Let's begin on the surface the nanobody covers: a helical face of a hemerythrin-like domain-containing protein from the Parcubacteria group, where hydrophobic side chains lie among lysines and glutamates.

Here is the target: MMFLEWNDIYSVNIKEIDSQHKNLFSLINKVQFSDKDKPNTKEEINKILDEMNDYAIYHFDTEEKYFKQFNYPKEEEHNGRHREYRDLVKKITEELNTKSIEENISEISNFLKKWWLGHIQNEDMQYSDFLNKNGLY

And here is the starting nanobody: EVQLVESGGGLVQAGGSLRLSCVASGIDISEDIVAWYRQPPGNERDWVATIFASRPVNADSVKGRFTVSRDNAKNTLYLQMNSLEPEDTATYYCWDYDNYIWGQGTLVTVSS

Predicted complex (target, then binder):
């Protein structure tokens, strides 16, 4: 079984955003399945986390652009979640770099899975109908 | 029924200490990612500290002053707040990432 497998229940019914969520799933899977026995696994994981952070910022900018364009009522609350993610991931990454590579892989990948599934299903789903009514699919 | 109930808030002078508690019922938080957030009066909710995989991480604004911990036997999350400043005045909330639930909050007021 894959660690984080896309399912249509995660769709927000917006093609651009669903595609971005699928890419984030792919990056989370890359962290989980990093080769723990390679000598430079820690550097490789941090490269994937940097790529993930850059992609998350890009993705958040996409959502925040539409929230502003269409005056999404919960814009500030949702943007707050994005700011919290950036701060939290930075601190977790710093903390995990003090641990064994095997421990870092399992812990960070589980955190990322929980955060992204929770965010998509509980917060991103809230904007689906609103953005669809404004013509975004 | 799943609940997180915070307590321990109150009025304290600058430089003082408080310990907040968050008791979980209806769920076991021993393996969960759990956190403290705070909402200063008239402002947005800010992240304070998180426990993931039994490891604490803190926001820069409280580093060295606040300590988050968990007592699994009591199903309780704690926030030890030392060297309190007026800027720490806020309603403090407990959050469970796994169950996606907030507590009701406990008010901390730090007087100068």
């Amino acid at each position: 079984m894959m660690f984080l497998e896309w399912n249509d229940i995660y769709s927000v019914n917006i093609k651009e955003i669903d595609s971005q969520h699928k890419n984030l799933f792919s990056l989370i899977n890359k962290v989980q399945f990093s080769d723990k026995d390679k000598p430079n696994t820690k550097e490789e994981i941090n490269k994937i986390l940097d790529e993930m952070n850059d992609y998350a910022i890009y993705h958040f900018d996409t959502e925040e652009k539409y929230f502003k364009q269409f005056n999404y009522p919960k814009e500030e609350e949702h943007n707050g979640r994005h700011r919290e993610y950036r701060d939290l991931v930075k601190k977790i990454t710093e903390e995990l770099n003090t641990k064994s590579i095997e421990e870092n892989i399992s812990e960070i990948s589980n955190f990322l899975k929980k955060w992204w599934l929770g965010h998509i299903q509980n917060e991103d789903m809230q904007y689906s109908d609103f953005l669809n009514k404004n013509g975004l699919y | 029924e799943v609940q997180l109930v915070e307590s321990g808030g109150g009025l304290v002078q600058a430089g003082g200490s408080l310990r907040l508690s968050c008791v979980a019922s209806g769920i076991d938080i021993s393996e969960d990612i759990v956190a403290w957030y705070r909402q200063p009066p008239g402002n947005e909710r800010d992240w304070v500290a998180t426990i993931f995989a039994s490891r604490p991480v803190n926001a820069d604004s409280v580093k060295g002053r606040f300590t988050v911990s968990r007592d699994n036997a009591k199903n309780t999350l704690y926030l030890q707040m030392n060297s309190l400043e007026p800027e720490d005045t806020a309603t403090y909330y407990c959050w469970d990432y796994d169950n996606y639930i907030w507590g009701q909050g406990t008010l901390v007021t730090v007087s100068s």

The structures are computed, and each outcome comes from comparing predicted interfaces, so nothing here is measured. Numbering runs sequentially along each chain, with no antibody scheme. Mutated residues always belong to the nanobody, and the partners they touch to the target. Each mutant is built on the best design so far, the working design.

## Mutant 1

We start with Asp32 to Glu in CDR1, plus Ala53 to Glu and Arg55 to Thr in CDR2. Asp32 has no steady partner, Ala53 touches Glu107, and Arg55 salt-bridges Glu107 while lying across Glu95, Leu96 and Lys99. Introduce these and you get a large decline in predicted binding. The nanobody shifts, Thr55 only grazes the target, and Glu53 faces Glu107. Trading attraction for repulsion may hurt in this setting.

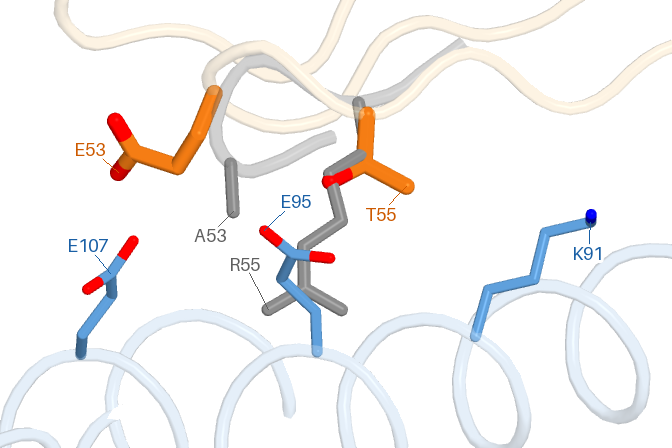
Arg55 to Thr and Ala53 to Glu, overlaid on the new pose, with old side chains gray, new ones orange, and target Lys91, Glu95 and Glu107 blue. Each close-up shows one of several predicted models, with close polar atoms joined by dashes; only those that persist from model to model count as bonds in the text.

## Mutant 2

Now take Phe52 to Gly and Arg55 to Gln. Phe52, in CDR2, rests on Ile92, Glu95 and Leu96, beside the arginine. According to the prediction, this mutant binds far worse than the working design. It has no reliable placement, perhaps because a ring and a salt bridge vanish together.

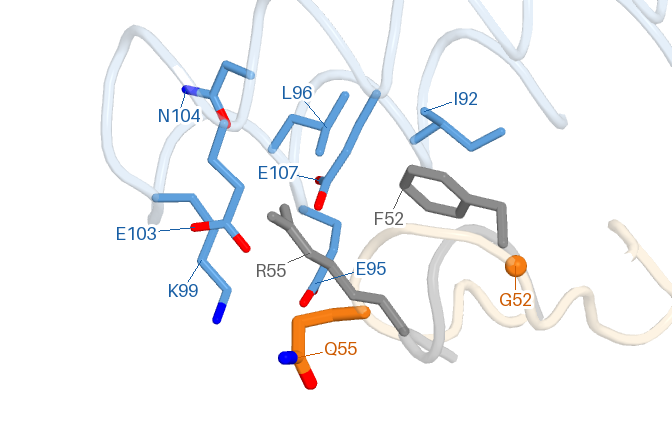
Phe52 to Gly and Arg55 to Gln, laid onto the earlier pose near target Ile92, Leu96 and Glu107.

## Mutant 3

Here Asp32 to Glu and Ala53 to Glu come alone, changing an unengaged residue and a neighbour of target Glu107. Our annotation: expected to bind far worse. The pose moves, Glu53 meets Glu107, and nanobody Asp60 loses its salt bridge to Lys91. Keeping Arg55 does not rescue this pair.

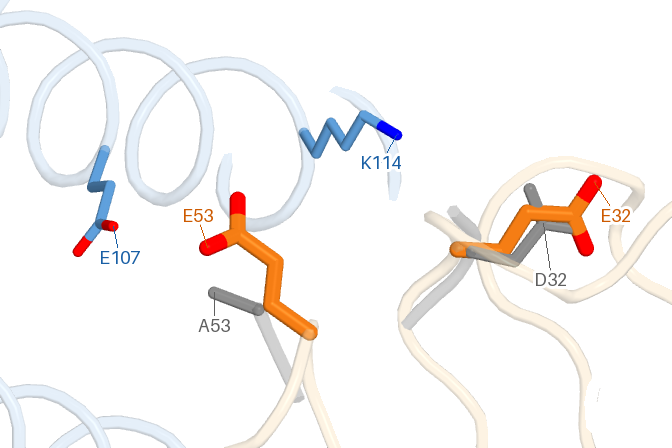
Asp32 to Glu and Ala53 to Glu, overlaid on the new pose beside target Glu107 and Lys114.

## Mutant 4

In CDR3 we have Tyr97 to Asp, Asp98 to Glu and Tyr100 to Trp. Tyr97 sits against Leu88 and Trp115, Asp98 pairs with Lys114, and Tyr100 covers Gly118 and Asn122 and hydrogen-bonds to Glu123. Make these mutations and predicted binding falls steeply. No dependable pose emerges; a charge replacing a ring beside hydrophobic residues is one suspect.

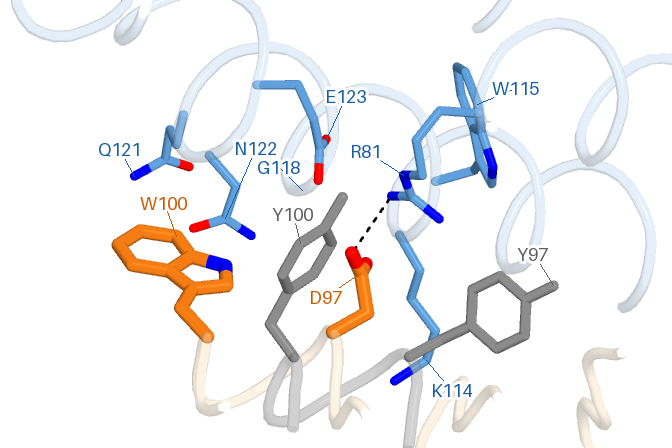
Tyr97 to Asp and Tyr100 to Trp, with target Trp115, Gly118 and Glu123.

## Mutant 5

Phe52 to Val shrinks the side chain on target Ile92 and Leu96, while Ala53 to Glu enlarges the one against Glu107. The prediction has this mutant binding far worse than the working design. Its placement is too uncertain for contacts to tell us why.

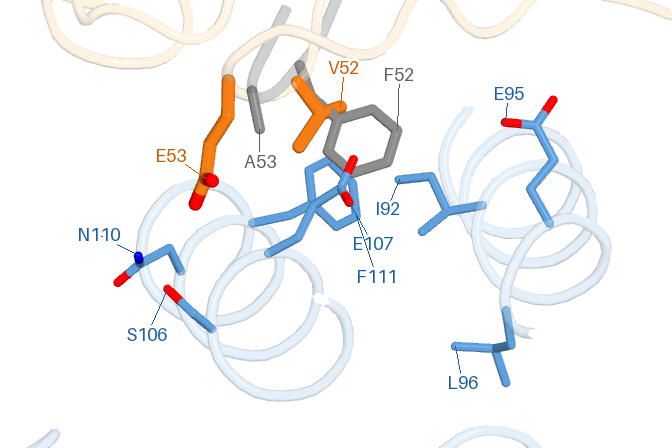
Phe52 to Val and Ala53 to Glu, with target Ile92, Leu96 and Glu107.

## Mutant 6

Phe52 to Ile, Asp98 to Arg and Tyr100 to Arg replace partners of Ile92, Lys114 and Glu123, respectively. Together they make the nanobody a much poorer predicted binder. The model cannot settle on a pose. Arg98 might repel Lys114, though two aromatic rings also disappear.

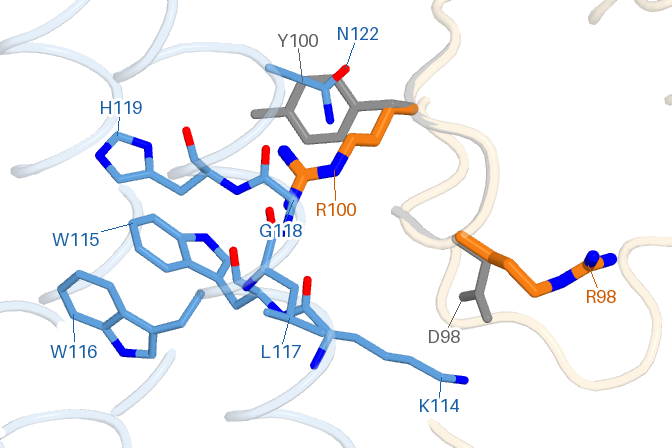
Asp98 to Arg and Tyr100 to Arg, laid onto the earlier pose near target Lys114, Gly118 and Asn122.

## Mutant 7

Consider Ala53 to Asp, Pro56 to Thr and Asp98 to Ile. The originals touch Glu107, brush Glu95 and salt-bridge Lys114. Put these in and you get a large drop in modelled binding. Asp53 takes over the bridge to Lys114, the nanobody shifts, and Tyr100 loses its hydrogen bond to Glu123. The relocated charge may pull the interface out of register.

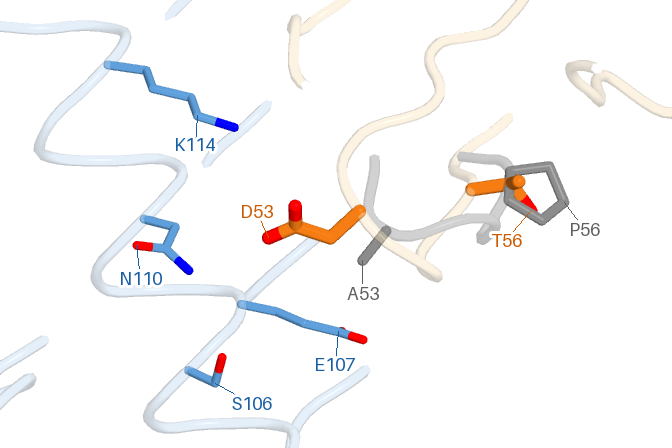
Ala53 to Asp and Pro56 to Thr, with target Glu107, Asn110 and Lys114.

## Mutant 8

Thr50 to Leu and Arg55 to Phe change a CDR2 contact with Leu88 and the arginine between Glu107 and Lys99. According to the prediction, this mutant binds better, and it becomes the working design. Phe55 lies against Leu96, Lys99 and Asn104, Leu50 makes only light contact, and framework Tyr37 and Trp47 gain hydrogen bonds to Glu84 and Asp87. Removing a positive charge near Lys99 may help, but neither mutation is tested alone.

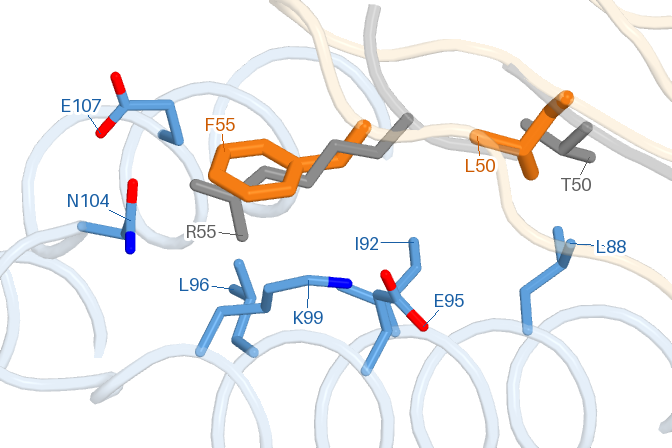
Thr50 to Leu and Arg55 to Phe, with target Leu88, Leu96, Lys99 and Asn104.

## Mutant 9

Phe55 to Trp enlarges that ring on Leu96, and Asp98 to Ile removes the charge facing Lys114. Our annotation: predicted to bind far worse. Trp55 leaves Leu96 and Lys99 yet hydrogen-bonds to Asn104 and Glu107, while Ile98 touches Lys114 without a salt bridge. These mixed changes don't clearly explain so large a loss.

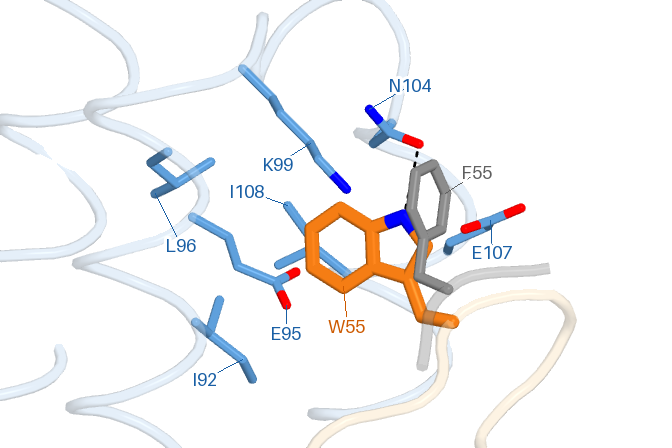
Phe55 to Trp, among target Ile92, Asn104, Glu107 and Ile108.

## Mutant 10

Next come Ala53 to Glu and Phe55 to Thr. Ala53 now just brushes Glu107, and Phe55 covers Leu96, Lys99 and Asn104. Introduce both and you get an improvement in predicted binding, so both carry forward. Thr55 keeps contact with Leu96 and hydrogen-bonds to Lys99 and Glu107, plausibly offsetting Glu53's like charge beside Glu107. Mutant 1 has this same pair, but with Glu32 and Thr50, so the surroundings seem decisive.

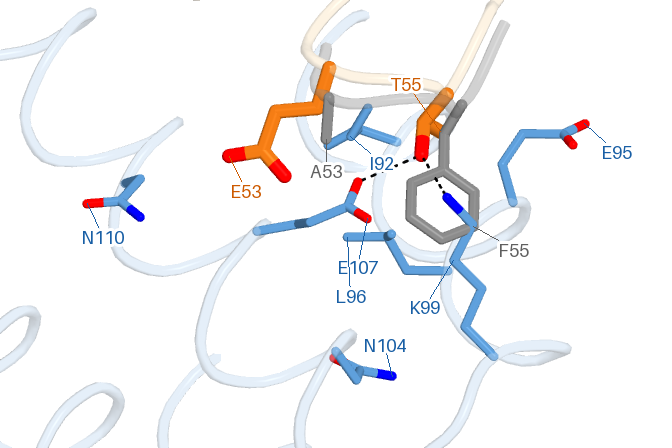
Ala53 to Glu and Phe55 to Thr, with target Leu96, Lys99 and Glu107.

## Mutant 11

Now we have Ile33 to Leu, Pro56 to Arg and Val57 to Leu. Ile33 contacts Phe111 and Lys114, Pro56 skims Glu95, and Val57 meets Lys91, Ile92 and Glu95. By the prediction, this mutant binds about as well as the working design, which stays. Both leucines keep the old partners and Arg56 remains peripheral, suggesting some tolerance here.

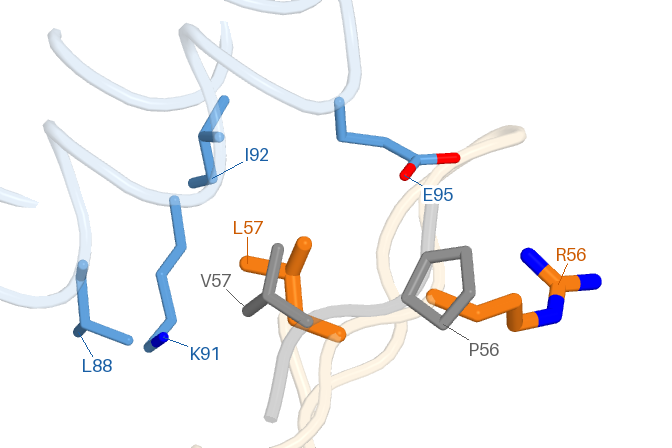
Pro56 to Arg and Val57 to Leu, with target Lys91, Ile92 and Glu95.

## Mutant 12

Take Phe52 to Val, Pro56 to Arg and Asp98 to Leu. By now Phe52 lies against Glu107, Asn110, Phe111 and Lys114; Pro56 still skims Glu95, and Asp98 bridges to Lys114. These make the nanobody a better predicted binder, and all three are kept.

Val52 fits against Ile92, Glu107 and Phe111, and Leu98 against Lys114 and Leu117. Nanobody Glu53 gains a hydrogen bond to Ser106, and the Glu31 backbone gains one to Lys114. That bond and the extra hydrophobic contact may compensate for the salt bridge, though we cannot divide the credit.

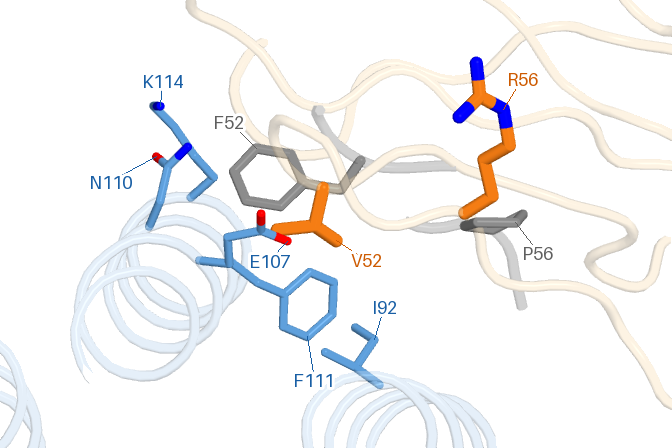
Phe52 to Val and Pro56 to Arg, with target Ile92, Glu107 and Phe111.

## Mutant 13

Val57 to Ile alters a contact with Lys91 and Ile92, and Tyr97 to Val one with Leu88 and Trp115. Make both and computed binding declines sharply. Val97 no longer reaches Trp115, the pose shifts, and nanobody Tyr37 leaves Glu84. Valine is probably too short to stand in for the ring.

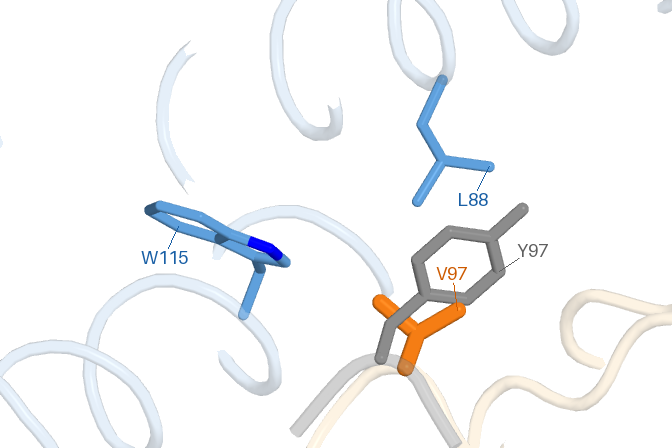
Tyr97 to Val, overlaid on the new pose beside target Leu88 and Trp115.

## Mutant 14

Val52 to His and Glu53 to Tyr replace the valine on Ile92 and Phe111 and the glutamate bonded to Ser106 and Asn110. According to the prediction, this mutant binds worse than the working design. His52 hydrogen-bonds to Lys114 but leaves Ile92, and Tyr53 makes neither of the glutamate's bonds. The rings may fit this spot less well.

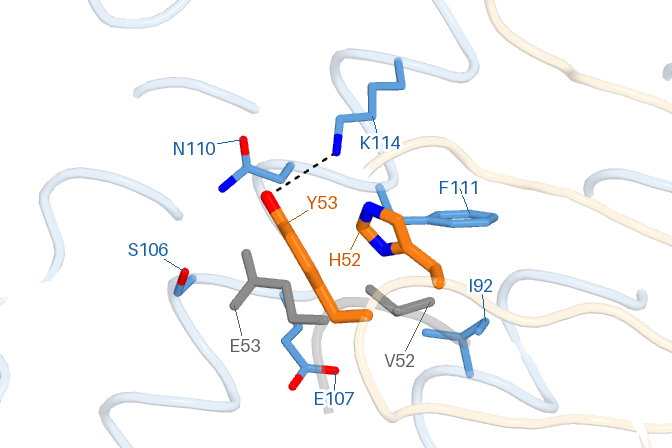
Val52 to His and Glu53 to Tyr, with target Ile92, Ser106, Asn110 and Lys114.

## Mutant 15

Glu53 to Asp shortens the partner of Ser106 and Asn110, and Thr55 to Arg lengthens the partner of Lys99 and Glu107. Our annotation: expected to bind far worse. Arg55 salt-bridges Glu107, but Asp53 keeps the like charge without the hydrogen bonds, and Val52 loses Ile92. Aspartate may lack the reach, and arginine may crowd the loop.

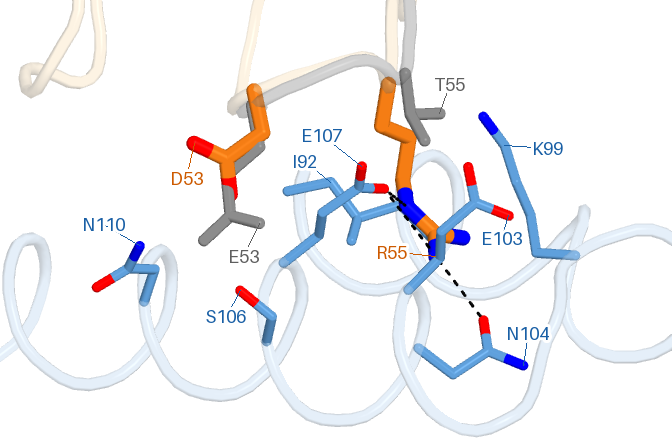
Glu53 to Asp and Thr55 to Arg, with target Ile92, Ser106, Glu107 and Asn110.

## Mutant 16

Here are Glu31 to Lys and Asn58 to Leu. Glu31 holds Lys114 through its backbone, and Asn58 grazes Lys91. Introduce these and you get essentially no shift in predicted binding, so the working design stands. Leu58 has no steady partner, and Lys31 keeps the backbone bond, which probably explains why reversing the charge matters little.

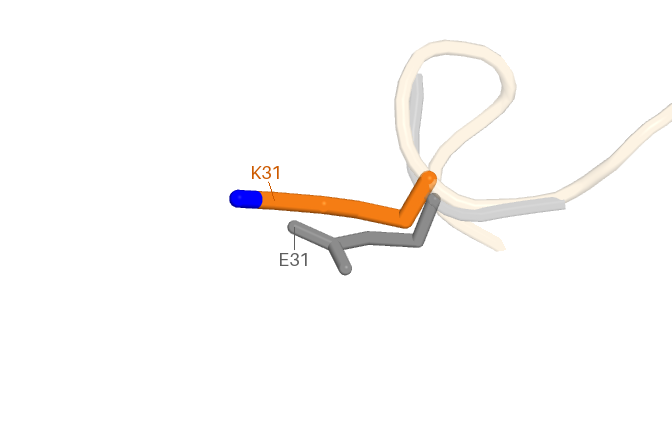
Glu31 to Lys, with no target residue near enough to draw.

## Mutant 17

Now Leu50 to Ile and Tyr100 to Leu. Leu50 lightly touches Leu88 and Phe111, while Tyr100 spans Gly118, His119, Asn122 and Glu123. The prediction puts this mutant's binding far below the working design's. Ile50 makes fuller contact, but Leu100 retains only Gly118. Losing the broad ring and its hydrogen bond to Glu123 is the likelier cause.

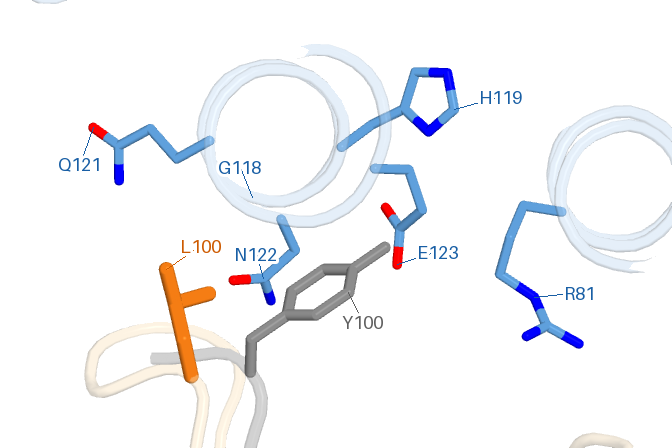
Tyr100 to Leu, with target Gly118, His119, Asn122 and Glu123.

## Mutant 18

Leu50 to Ile, Tyr97 to Arg and Leu98 to Ile change the light contact with Leu88, the ring on Leu88 and Trp115, and the leucine on Lys114 and Leu117. They make the nanobody a far weaker predicted binder. Arg97 salt-bridges Glu123 but abandons Leu88, Ile98 misses Leu117, and Val52 loses Ile92 and Glu107. A new charge pair apparently cannot repay that packing.

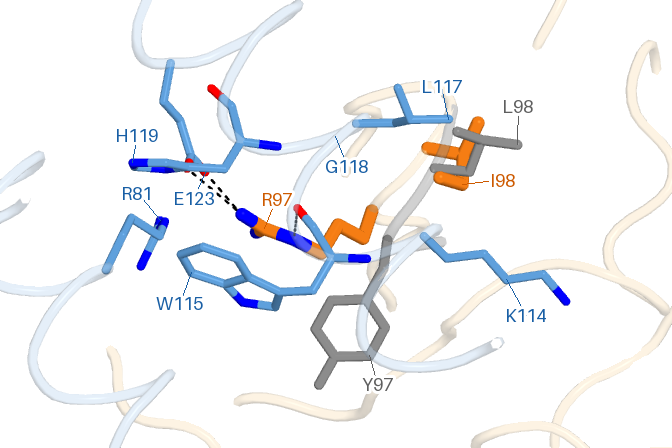
Tyr97 to Arg and Leu98 to Ile, with target Trp115, Leu117 and Glu123.

## What this target wants

The best design is mutant 12, predicted to bind far better than the start, with a confidently modelled interface. It carries Thr50 to Leu, Phe52 to Val, Ala53 to Glu, Arg55 to Thr, Pro56 to Arg and Asp98 to Leu.

Here is its sequence: EVQLVESGGGLVQAGGSLRLSCVASGIDISEDIVAWYRQPPGNERDWVALIVESTRVNADSVKGRFTVSRDNAKNTLYLQMNSLEPEDTATYYCWDYLNYIWGQGTLVTVSS

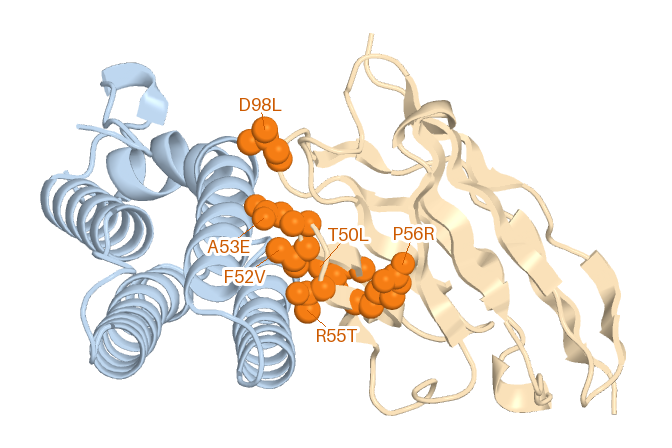
The final complex, target pale blue and nanobody pale orange, with side chains that differ from the start as orange spheres.

In CDR3, the predictions favor keeping Tyr97 on target Leu88 and Trp115 and Tyr100 bonded to Glu123, with leucine at 98 reaching Leu117. In CDR2, alongside Leu50, they favor a compact hydrophobic residue at 52, a glutamate at 53 long enough to reach Ser106 and Asn110, and a small hydroxyl side chain at 55 between Lys99 and Glu107. Aliphatic residues at 33 and 57 cover Phe111 and Ile92. Framework Tyr37, Trp47 and Asp60, never mutated here, hold Glu84, Asp87 and Lys91.

The predictions discourage replacing either CDR3 tyrosine, putting aspartate at 53 or isoleucine at 98, and giving up packing for a salt bridge. Each of those lessons comes from combined mutations, and context matters: Val52 with Glu53 fares badly in the starting nanobody, yet both belong to the design the predictions favor most.